# Fitting a helical minibinder to an Acb2/Tad1 hairpin domain

How can a small protein cover a surface where greasy and charged side chains lie side by side? Nonpolar groups benefit from being buried, whereas charges pay for any water they give up. This site, on an Acb2/Tad1 hairpin domain-containing protein, posed that problem on a largely helical surface, with methionine, valine, leucine and alanine set among arginine and glutamate.

The target sequence was: MDNQHRKVSGYRELNQDEIDLMNRIKAKGAELLQLQAELEQALMQQVRIKAANALENTSDHAEYERFCSAEPLRWASIGKTDIQTGLMALVRAVAQPAGV

The starting minibinder, 75 residues long, was: SDEGVKPTEAEYAAMEKNPVVLFRIAKFFYSRKSLRPKLIPILERVGRNTDSPEIKEVVEAQLEKVRKRVAEDAQ

A model of the two together, with the target as the first chain:
């Protein structure tokens, strides 16, 4: 697709450097979102291990309560949203659309 | 085996949303040999009713452990 943004109402023409930068931004965003997904998977694996271990002994109980109190899955979810919002802002900075 | 010991409806609701509450109730049942088998249907109910992927994962992990322990207790 050659410069399709040039045909959208209210959208200025992008030069090749801007197109390339937008594509680089999207590629880095995809990489960071993949890392966030790997983090969530790792955290869920920790949930599985720690929740089972905490039934058996007191030291694992304290570690599980520490883990739950830190709410790491909630923070990872916040991080995903913030990455997506930041990516949208960077794309907008390149595109510089006309409007309100 | 104590037929009268079971979570209240409020305790079930809390277990479905809060992994610390789920853990404390699960440990109460698990730590007592006579109550340990009752933990299985408790965890199954929490897993069916929760919308939390985290709680579902806790339930799956704890069910695996308690089922194994109950089977060993019966040996």

Every structure and change in binding described here was predicted by a computational model, and none was observed in an experiment.

The binder met the target with two helices. On helix 2, Pro19 and Val20 lay against target Cys68, Phe23 against target Ala54, His61 and Tyr64, and Tyr30 against target Leu55 and Glu56, while Arg24 paired with target Glu65. Helix 4 ran from Glu54, beside target Val47 and Leu73, past target Arg48 and Ala51, to Arg69, which paired with target Glu56. Each step edited the parent sequence, meaning the best design up to that point.

## Step 1: Lys65→Ala

Of the two, the parent sequence and the Lys65→Ala variant, the better predicted binder was the variant. On helix 4, the lysine had lain across target Ala52, Leu55 and Glu56, and alanine reached only Glu56. Binder Tyr30 and Arg69 also lost their polar links to target Glu56, and binder Gln62 its hydrogen bond to the backbone of target Ala51.

These losses did not explain the gain, though a small residue that favors helices may simply have fitted more easily. Ala65 was carried forward.

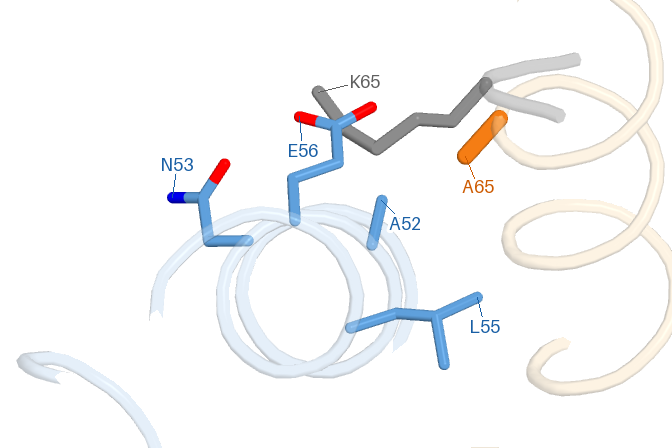
Binder Lys65→Ala beside target Ala52, Asn53, Leu55 and Glu56, with the old side chain gray, the new one orange and target residues blue. Only one of the repeated predictions is pictured each time, with dashes for its possible hydrogen bonds; only those that persist from model to model count as bonds in the text.

## Step 2: Val58→Met

Applied to this binder, Val58→Met was predicted to be strongly detrimental to binding. Valine on helix 4 had rested on target Ala51, and methionine extended to target Val47 and Tyr64 as well. The hydrogen bonds from binder Tyr30 and Gln62 returned, while Ala65 left target Glu56. Despite the extra contacts, the long, flexible chain may have been awkward in a space suited to valine. Val58 stayed.

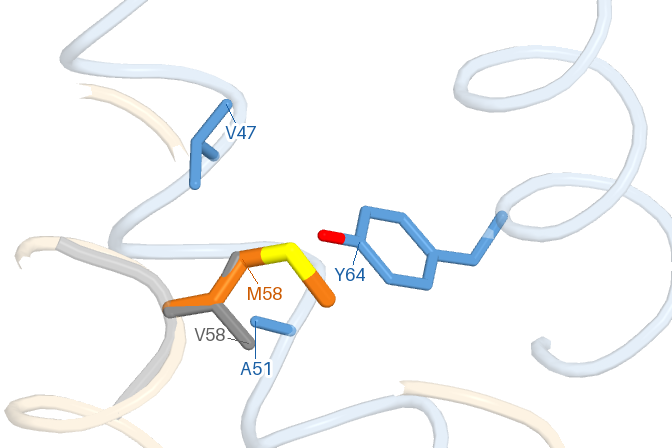
Binder Val58→Met with target Val47, Ala51 and Tyr64.

## Step 3: Arg24→Lys and Glu57→Asp

The model said that Arg24→Lys with Glu57→Asp greatly weakened the interface. On helix 2, lysine only grazed target Glu65, where arginine had formed a salt bridge. On helix 4, aspartate kept the bridge to target Arg48 and the contact with target Met44, but no longer reached target Val47.

Both edits preserved charge while shortening reach, which may have mattered, although this step could not separate their effects. Neither was kept.

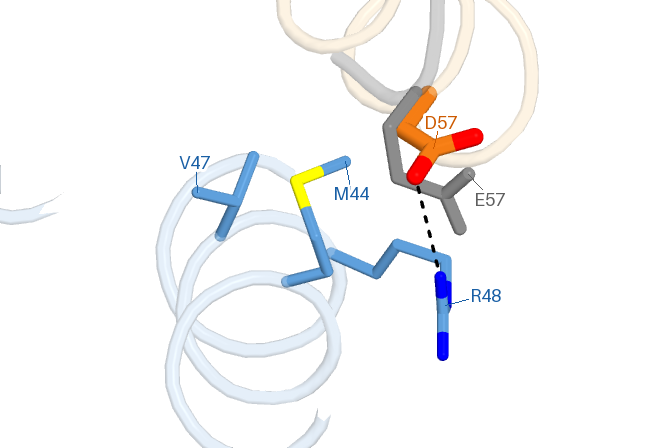
Binder Glu57→Asp with target Met44, Val47 and Arg48.

## Step 4: Ala65→Asn

Between the parent sequence and the Ala65→Asn variant, the parent was expected to bind better. Asparagine traded alanine's contact with target Glu56 for a hydrogen bond to the backbone of target Ala52. Binder Tyr30 and Arg69 regained their polar links to target Glu56. Asparagine is a poor helix former and costly to strip of water, which perhaps outweighed the new bonds. Ala65 remained.

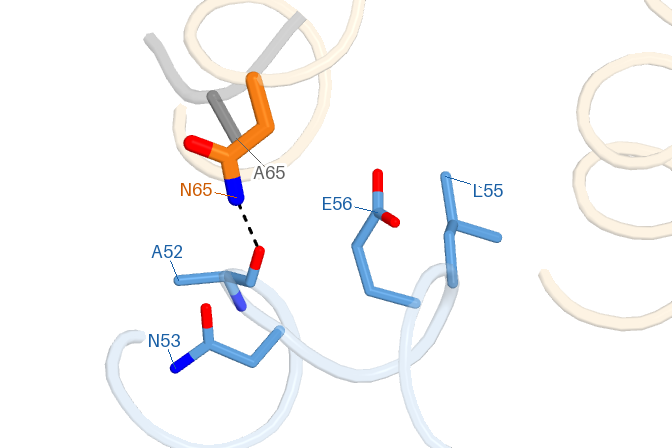
Binder Ala65→Asn with target Ala52, Asn53, Leu55 and Glu56.

## Step 5: Ala61→Gly

In this binder, Ala61→Gly was predicted to benefit binding. The alanine on helix 4 had pressed against target Arg48, whereas glycine only brushed target Arg48 and Ala52. The gains came elsewhere: binder Pro19 made a backbone hydrogen bond to target Tyr64, Phe23 reached target Leu55, and Val58 reached target Val47.

Glycine usually destabilizes a helix, but removing the methyl group may have let the two proteins settle closer together. Gly61 joined the parent sequence.

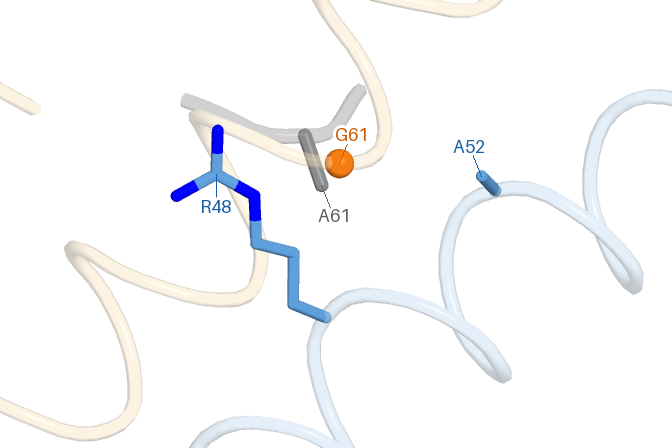
Binder Ala61→Gly with target Arg48 and Ala52.

## Step 6: Gly61→Phe

According to the model, Gly61→Phe severely weakened the interface. Glycine had sat lightly against target Arg48 and Ala52, but the phenylalanine variant could not be placed reliably, so there were no new contacts to interpret. A lack of room for the ring was a plausible cause. Gly61 stayed.

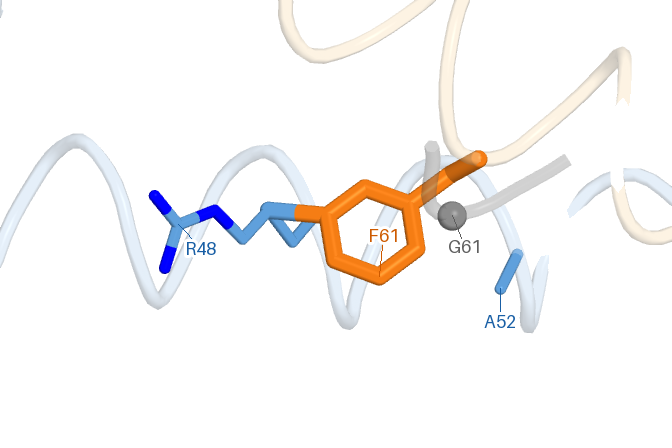
Binder Gly61→Phe with target Arg48 and Ala52.

## Step 7: Glu57→Trp

Of the parent sequence and the Glu57→Trp variant, the better computed binder was the parent. Tryptophan still lay against target Met44 and Arg48 but could not form glutamate's salt bridge, and binder Glu54 lost touch with target Val47. The ring reached no additional partners, and its bulk may have disturbed the neighboring packing. The edit was dropped.

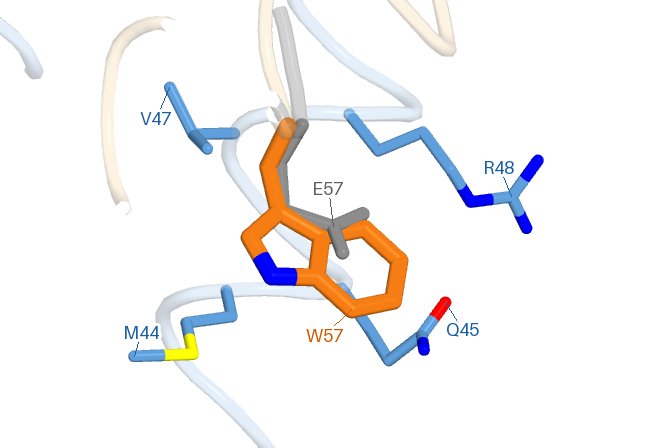
Binder Glu57→Trp with target Met44, Gln45, Val47 and Arg48.

## Step 8: Gly61→Val and Ala65→Lys

Applied together, Gly61→Val and Ala65→Lys were predicted to be highly detrimental to binding. Valine made firmer contact than glycine, meeting target Arg48, Ala51 and Ala52, and lysine added a salt bridge to target Glu56. However, binder Pro19 lost its bond to target Tyr64, and Val58 its contact with target Val47.

Both had arrived with Gly61, suggesting that valine propped the surfaces apart, although the lysine could have shared the blame. The parent sequence stood.

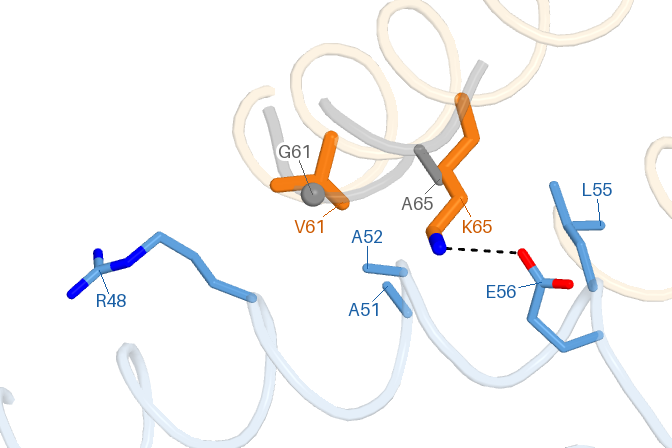
Binder Gly61→Val and Ala65→Lys with target Arg48, Ala51, Ala52, Leu55 and Glu56.

## Step 9: Pro53→Leu and Gly61→Tyr

The model indicated that Pro53→Leu with Gly61→Tyr sharply weakened the interface. At binder position 53 on helix 4, either residue only skimmed target Met44. Tyrosine leaned on target Arg48, and the same contacts of binder Pro19 and Val58 vanished again, along with that of Ala65 to target Ala52. This fitted the idea of crowding at position 61 without isolating it. Both edits were set aside.

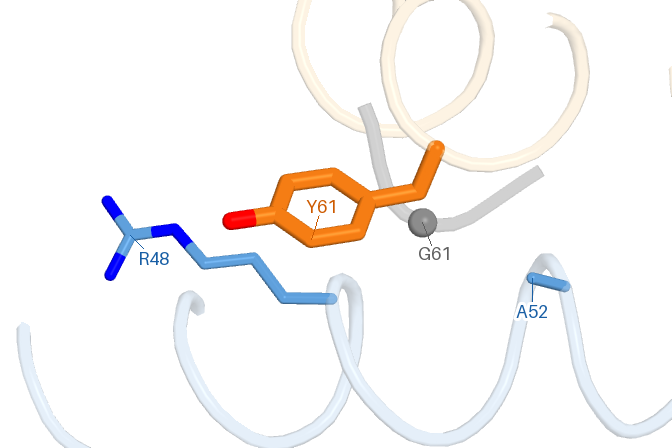
Binder Gly61→Tyr with target Arg48 and Ala52.

## Step 10: Pro19→Phe

Compared with the Pro19→Phe variant, the parent sequence was the better predicted binder. Phenylalanine on helix 2 kept the contact with target Cys68 but lost the backbone hydrogen bond to target Tyr64, and binder Glu54 slipped off target Val47. Proline's rigid ring may have helped to position this part of the backbone. Pro19 was retained.

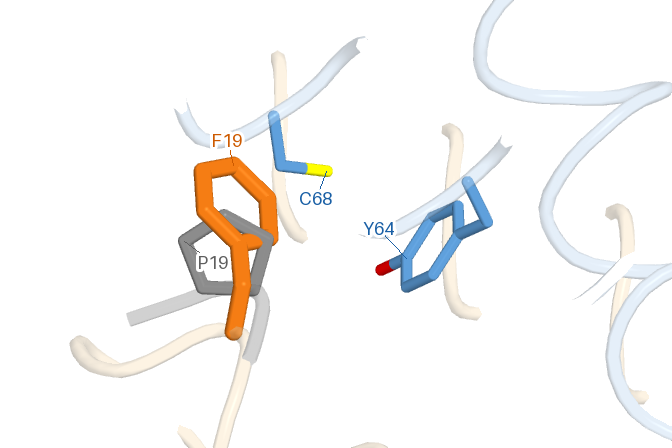
Binder Pro19→Phe with target Tyr64 and Cys68.

## Step 11: Phe23→Gly and Glu54→Trp

Made together, Phe23→Gly and Glu54→Trp were predicted to be beneficial for binding. On helix 2, phenylalanine had covered target Ala54, Leu55, His61 and Tyr64, and glycine scarcely reached the last two. On helix 4, glutamate had touched only target Val47 and Leu73. Tryptophan kept those and added target Leu43, Met44, Phe67, Cys68 and Pro72.

A broad indole ring probably suited this nonpolar patch better than a carboxylate did. Still, neither edit was tested alone, so the credit belonged to the pair, and both were carried forward.

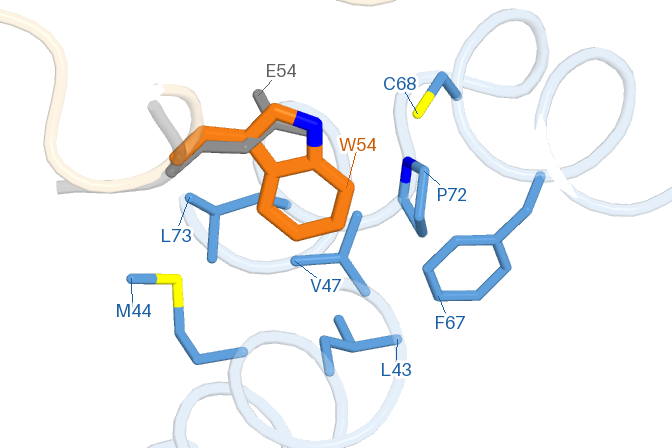
Binder Glu54→Trp with target Leu43, Met44, Val47, Phe67, Cys68, Pro72 and Leu73.

## Step 12: Pro37→Lys

The model said that Pro37→Lys left the interface intact. This position lay on binder helix 3, where neither residue made lasting contact with the target, so the new charge presumably had little to act on. The parent sequence kept Pro37.

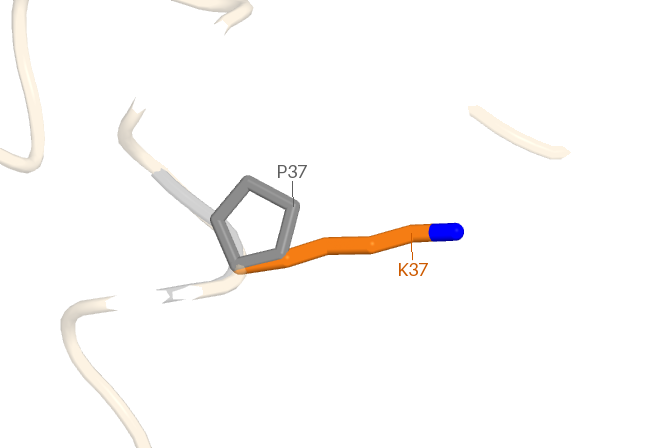
Binder Pro37→Lys, with no target residue near enough to be drawn.

## Step 13: Pro53→Arg and Glu64→Gln

Of the parent sequence and the variant with Pro53→Arg and Glu64→Gln, neither was predicted to be the clearly better binder. Where proline had grazed target Met44, arginine lay along target Met44 and Leu73 and formed a salt bridge with target Glu40. Farther along helix 4, glutamine gave up the bridge that binder Glu64 had by then made with target Arg48. The changes may have cancelled, or each may have mattered little. Neither was adopted.

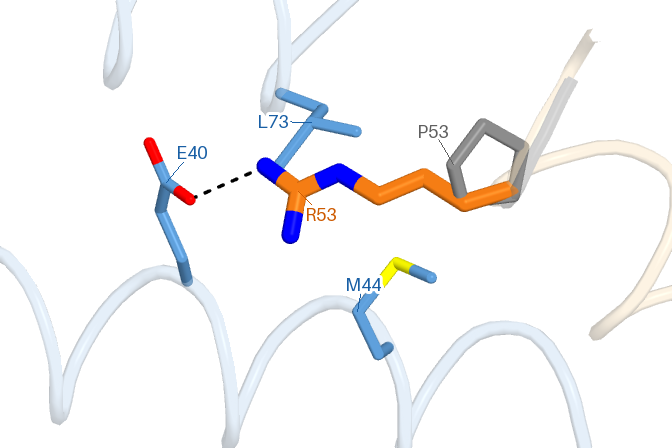
Binder Pro53→Arg with target Glu40, Met44 and Leu73.

## Step 14: Glu60→Arg

Applied to this binder, Glu60→Arg was predicted to be neutral for binding. Either side chain on helix 4 rested against target Arg48, and binder Glu57 gained contacts with target Val47 and Arg48. Tolerance of a reversed charge suggested that position 60 touched the target mainly through its hydrocarbon stem. Glu60 stayed.

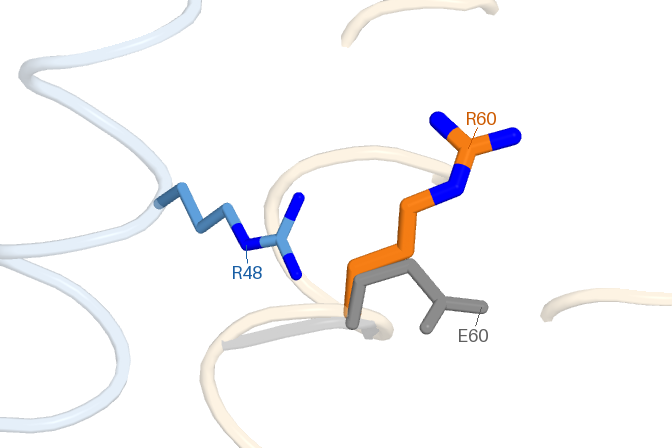
Binder Glu60→Arg with target Arg48.

## Step 15: Pro19→Lys and Gly23→Ser

In the model, Pro19→Lys with Gly23→Ser weakened the interface by a wide margin. Lysine preserved proline's links to target Tyr64 and Cys68. Serine sat more firmly than glycine against target His61 and Tyr64, and hydrogen-bonded to the histidine. Meanwhile, binder Trp54 lost target Cys68 and Pro72, and Glu64 lost its bridge to target Arg48.

The changes on helix 2 may have shifted the binder at the expense of helix 4, though neither edit could be singled out. Both were discarded.

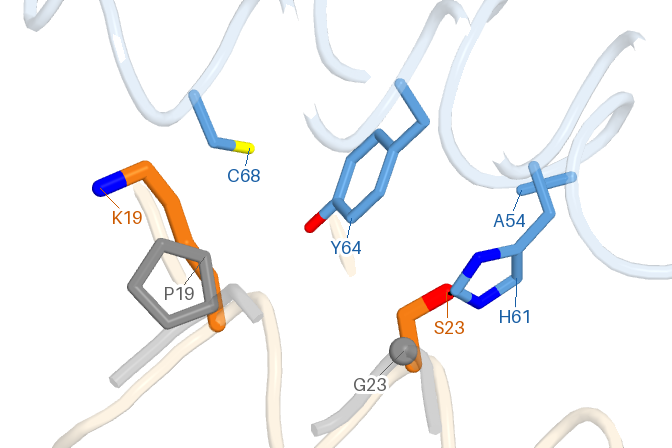
Binder Pro19→Lys and Gly23→Ser with target Ala54, His61, Tyr64 and Cys68.

## Step 16: Glu57→Ala

Between the parent sequence and the Glu57→Ala variant, predicted binding was about equal. Alanine gave up the salt bridge to target Arg48 and made only glancing contact with target Met44, Val47 and Arg48. The bridge thus seemed dispensable in this background, hinting that the earlier cost of tryptophan here had come from bulk. Glu57 remained.

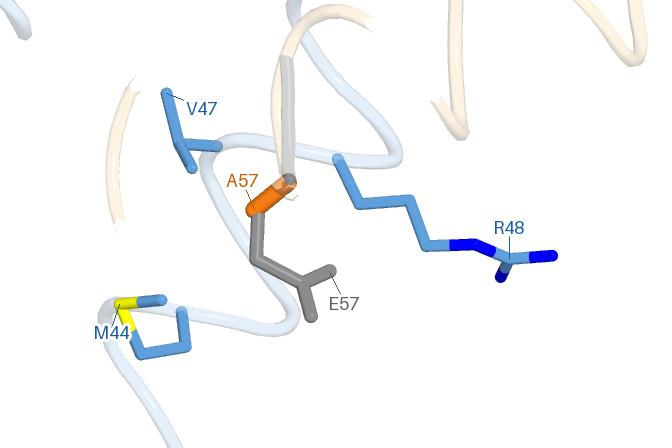
Binder Glu57→Ala with target Met44, Val47 and Arg48.

## Step 17: Arg24→Lys

On its own, Arg24→Lys was predicted to be neutral for binding. This time lysine maintained the salt bridge to target Glu65, so either positive residue appeared to serve. That cast some suspicion on the aspartate in step 3, although the parent sequence had changed since then. Arg24 was retained.

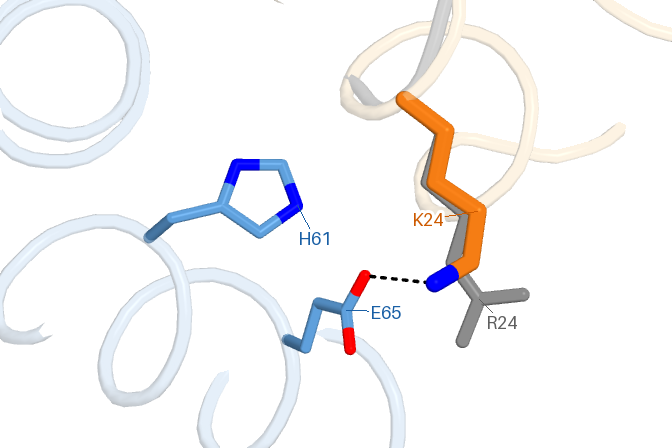
Binder Arg24→Lys with target His61 and Glu65.

## Step 18: Glu57→Asp and Glu60→Pro

The model said that Glu57→Asp with Glu60→Pro weakened the interface. Aspartate still touched target Met44 but lost the bridge to target Arg48, while proline kept glutamate's contact with that arginine.

Since alanine had shed the same bridge without evident cost, its loss was an unlikely sole cause. Proline lacks the backbone hydrogen that a helix needs, and aspartate also favors helices less than glutamate, so either may have unsettled helix 4. Neither was kept.

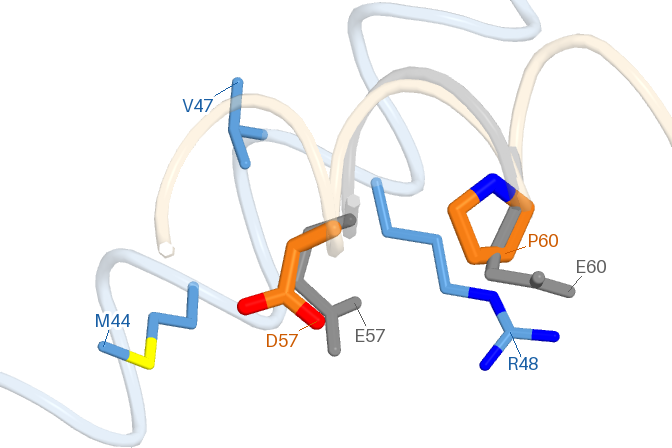
Binder Glu57→Asp and Glu60→Pro with target Met44, Val47 and Arg48.

## Step 19: Arg24→Lys and Glu60→Lys

Of the parent sequence and the variant with Arg24→Lys and Glu60→Lys, neither was expected to bind appreciably better. Binder Lys24 again paired with target Glu65. Lys60 stayed against target Arg48, bringing two positive charges close, and binder Glu57 gained contacts with target Val47 and Arg48. Water or nearby glutamates may have softened the repulsion. The parent sequence was unchanged.

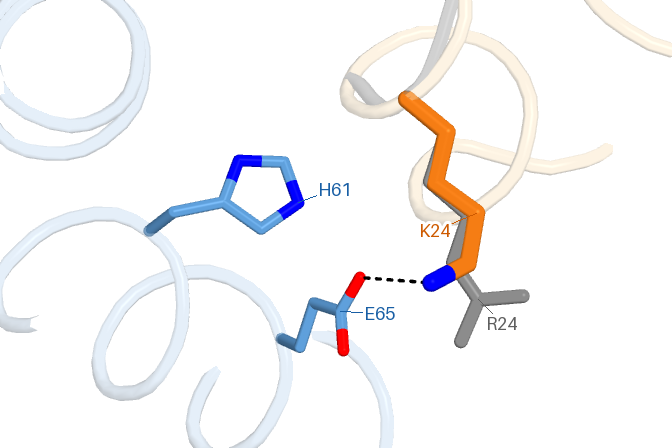
Binder Arg24→Lys beside target His61 and Glu65.

## The resulting design

The best design overall carried Phe23→Gly, Glu54→Trp, Ala61→Gly and Lys65→Ala. It was predicted to bind far better than the start, with a confidently modelled interface.

Its sequence was: SDEGVKPTEAEYAAMEKNPVVLGRIAKFFYSRKSLRPKLIPILERVGRNTDSPWIKEVVEGQLEAVRKRVAEDAQ

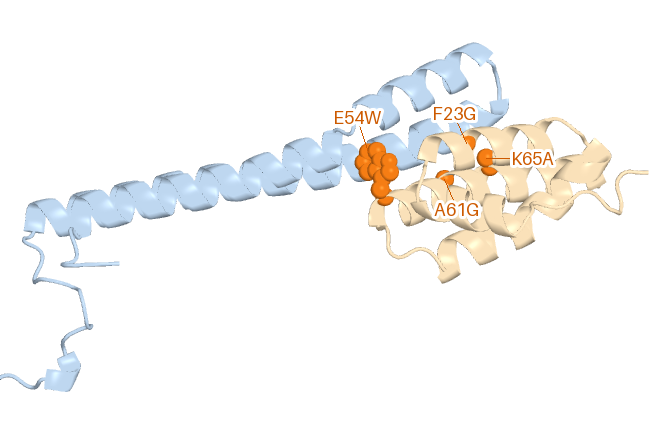
The whole final complex, with the target pale blue, the binder pale orange and the side chains that differ from the start as orange spheres.

## What this target wanted from a binder

On binder helix 4, the predictions favored a large aromatic residue followed by compact ones. Trp54, which arrived together with Gly23, covered the nonpolar patch around target Val47, Phe67 and Leu73. Val58 fitted against target Val47, Ala51 and Tyr64. Glycine did best at position 61, opposite target Arg48 and Ala52, and alanine outperformed lysine and asparagine at 65.

On binder helix 2, the favored design held Pro19 against target Tyr64 and Cys68, and a positive residue at 24 opposite target Glu65. Tyr30 and, on helix 4, Gln62 covered target Leu55, though neither was varied. Charge near target Arg48 was negotiable, since binder position 57 accepted alanine and 60 accepted arginine or lysine.

The predictions argued against bulk at binder position 61, methionine at 58, tryptophan at 57 and phenylalanine at 19. Asp57, Pro60, Lys19 and Ser23 were suspect too, but appeared only in paired edits. Added hydrogen bonds and salt bridges often accompanied weaker predicted binding, so the designs that fared best seemed to be those whose side chains matched the space available.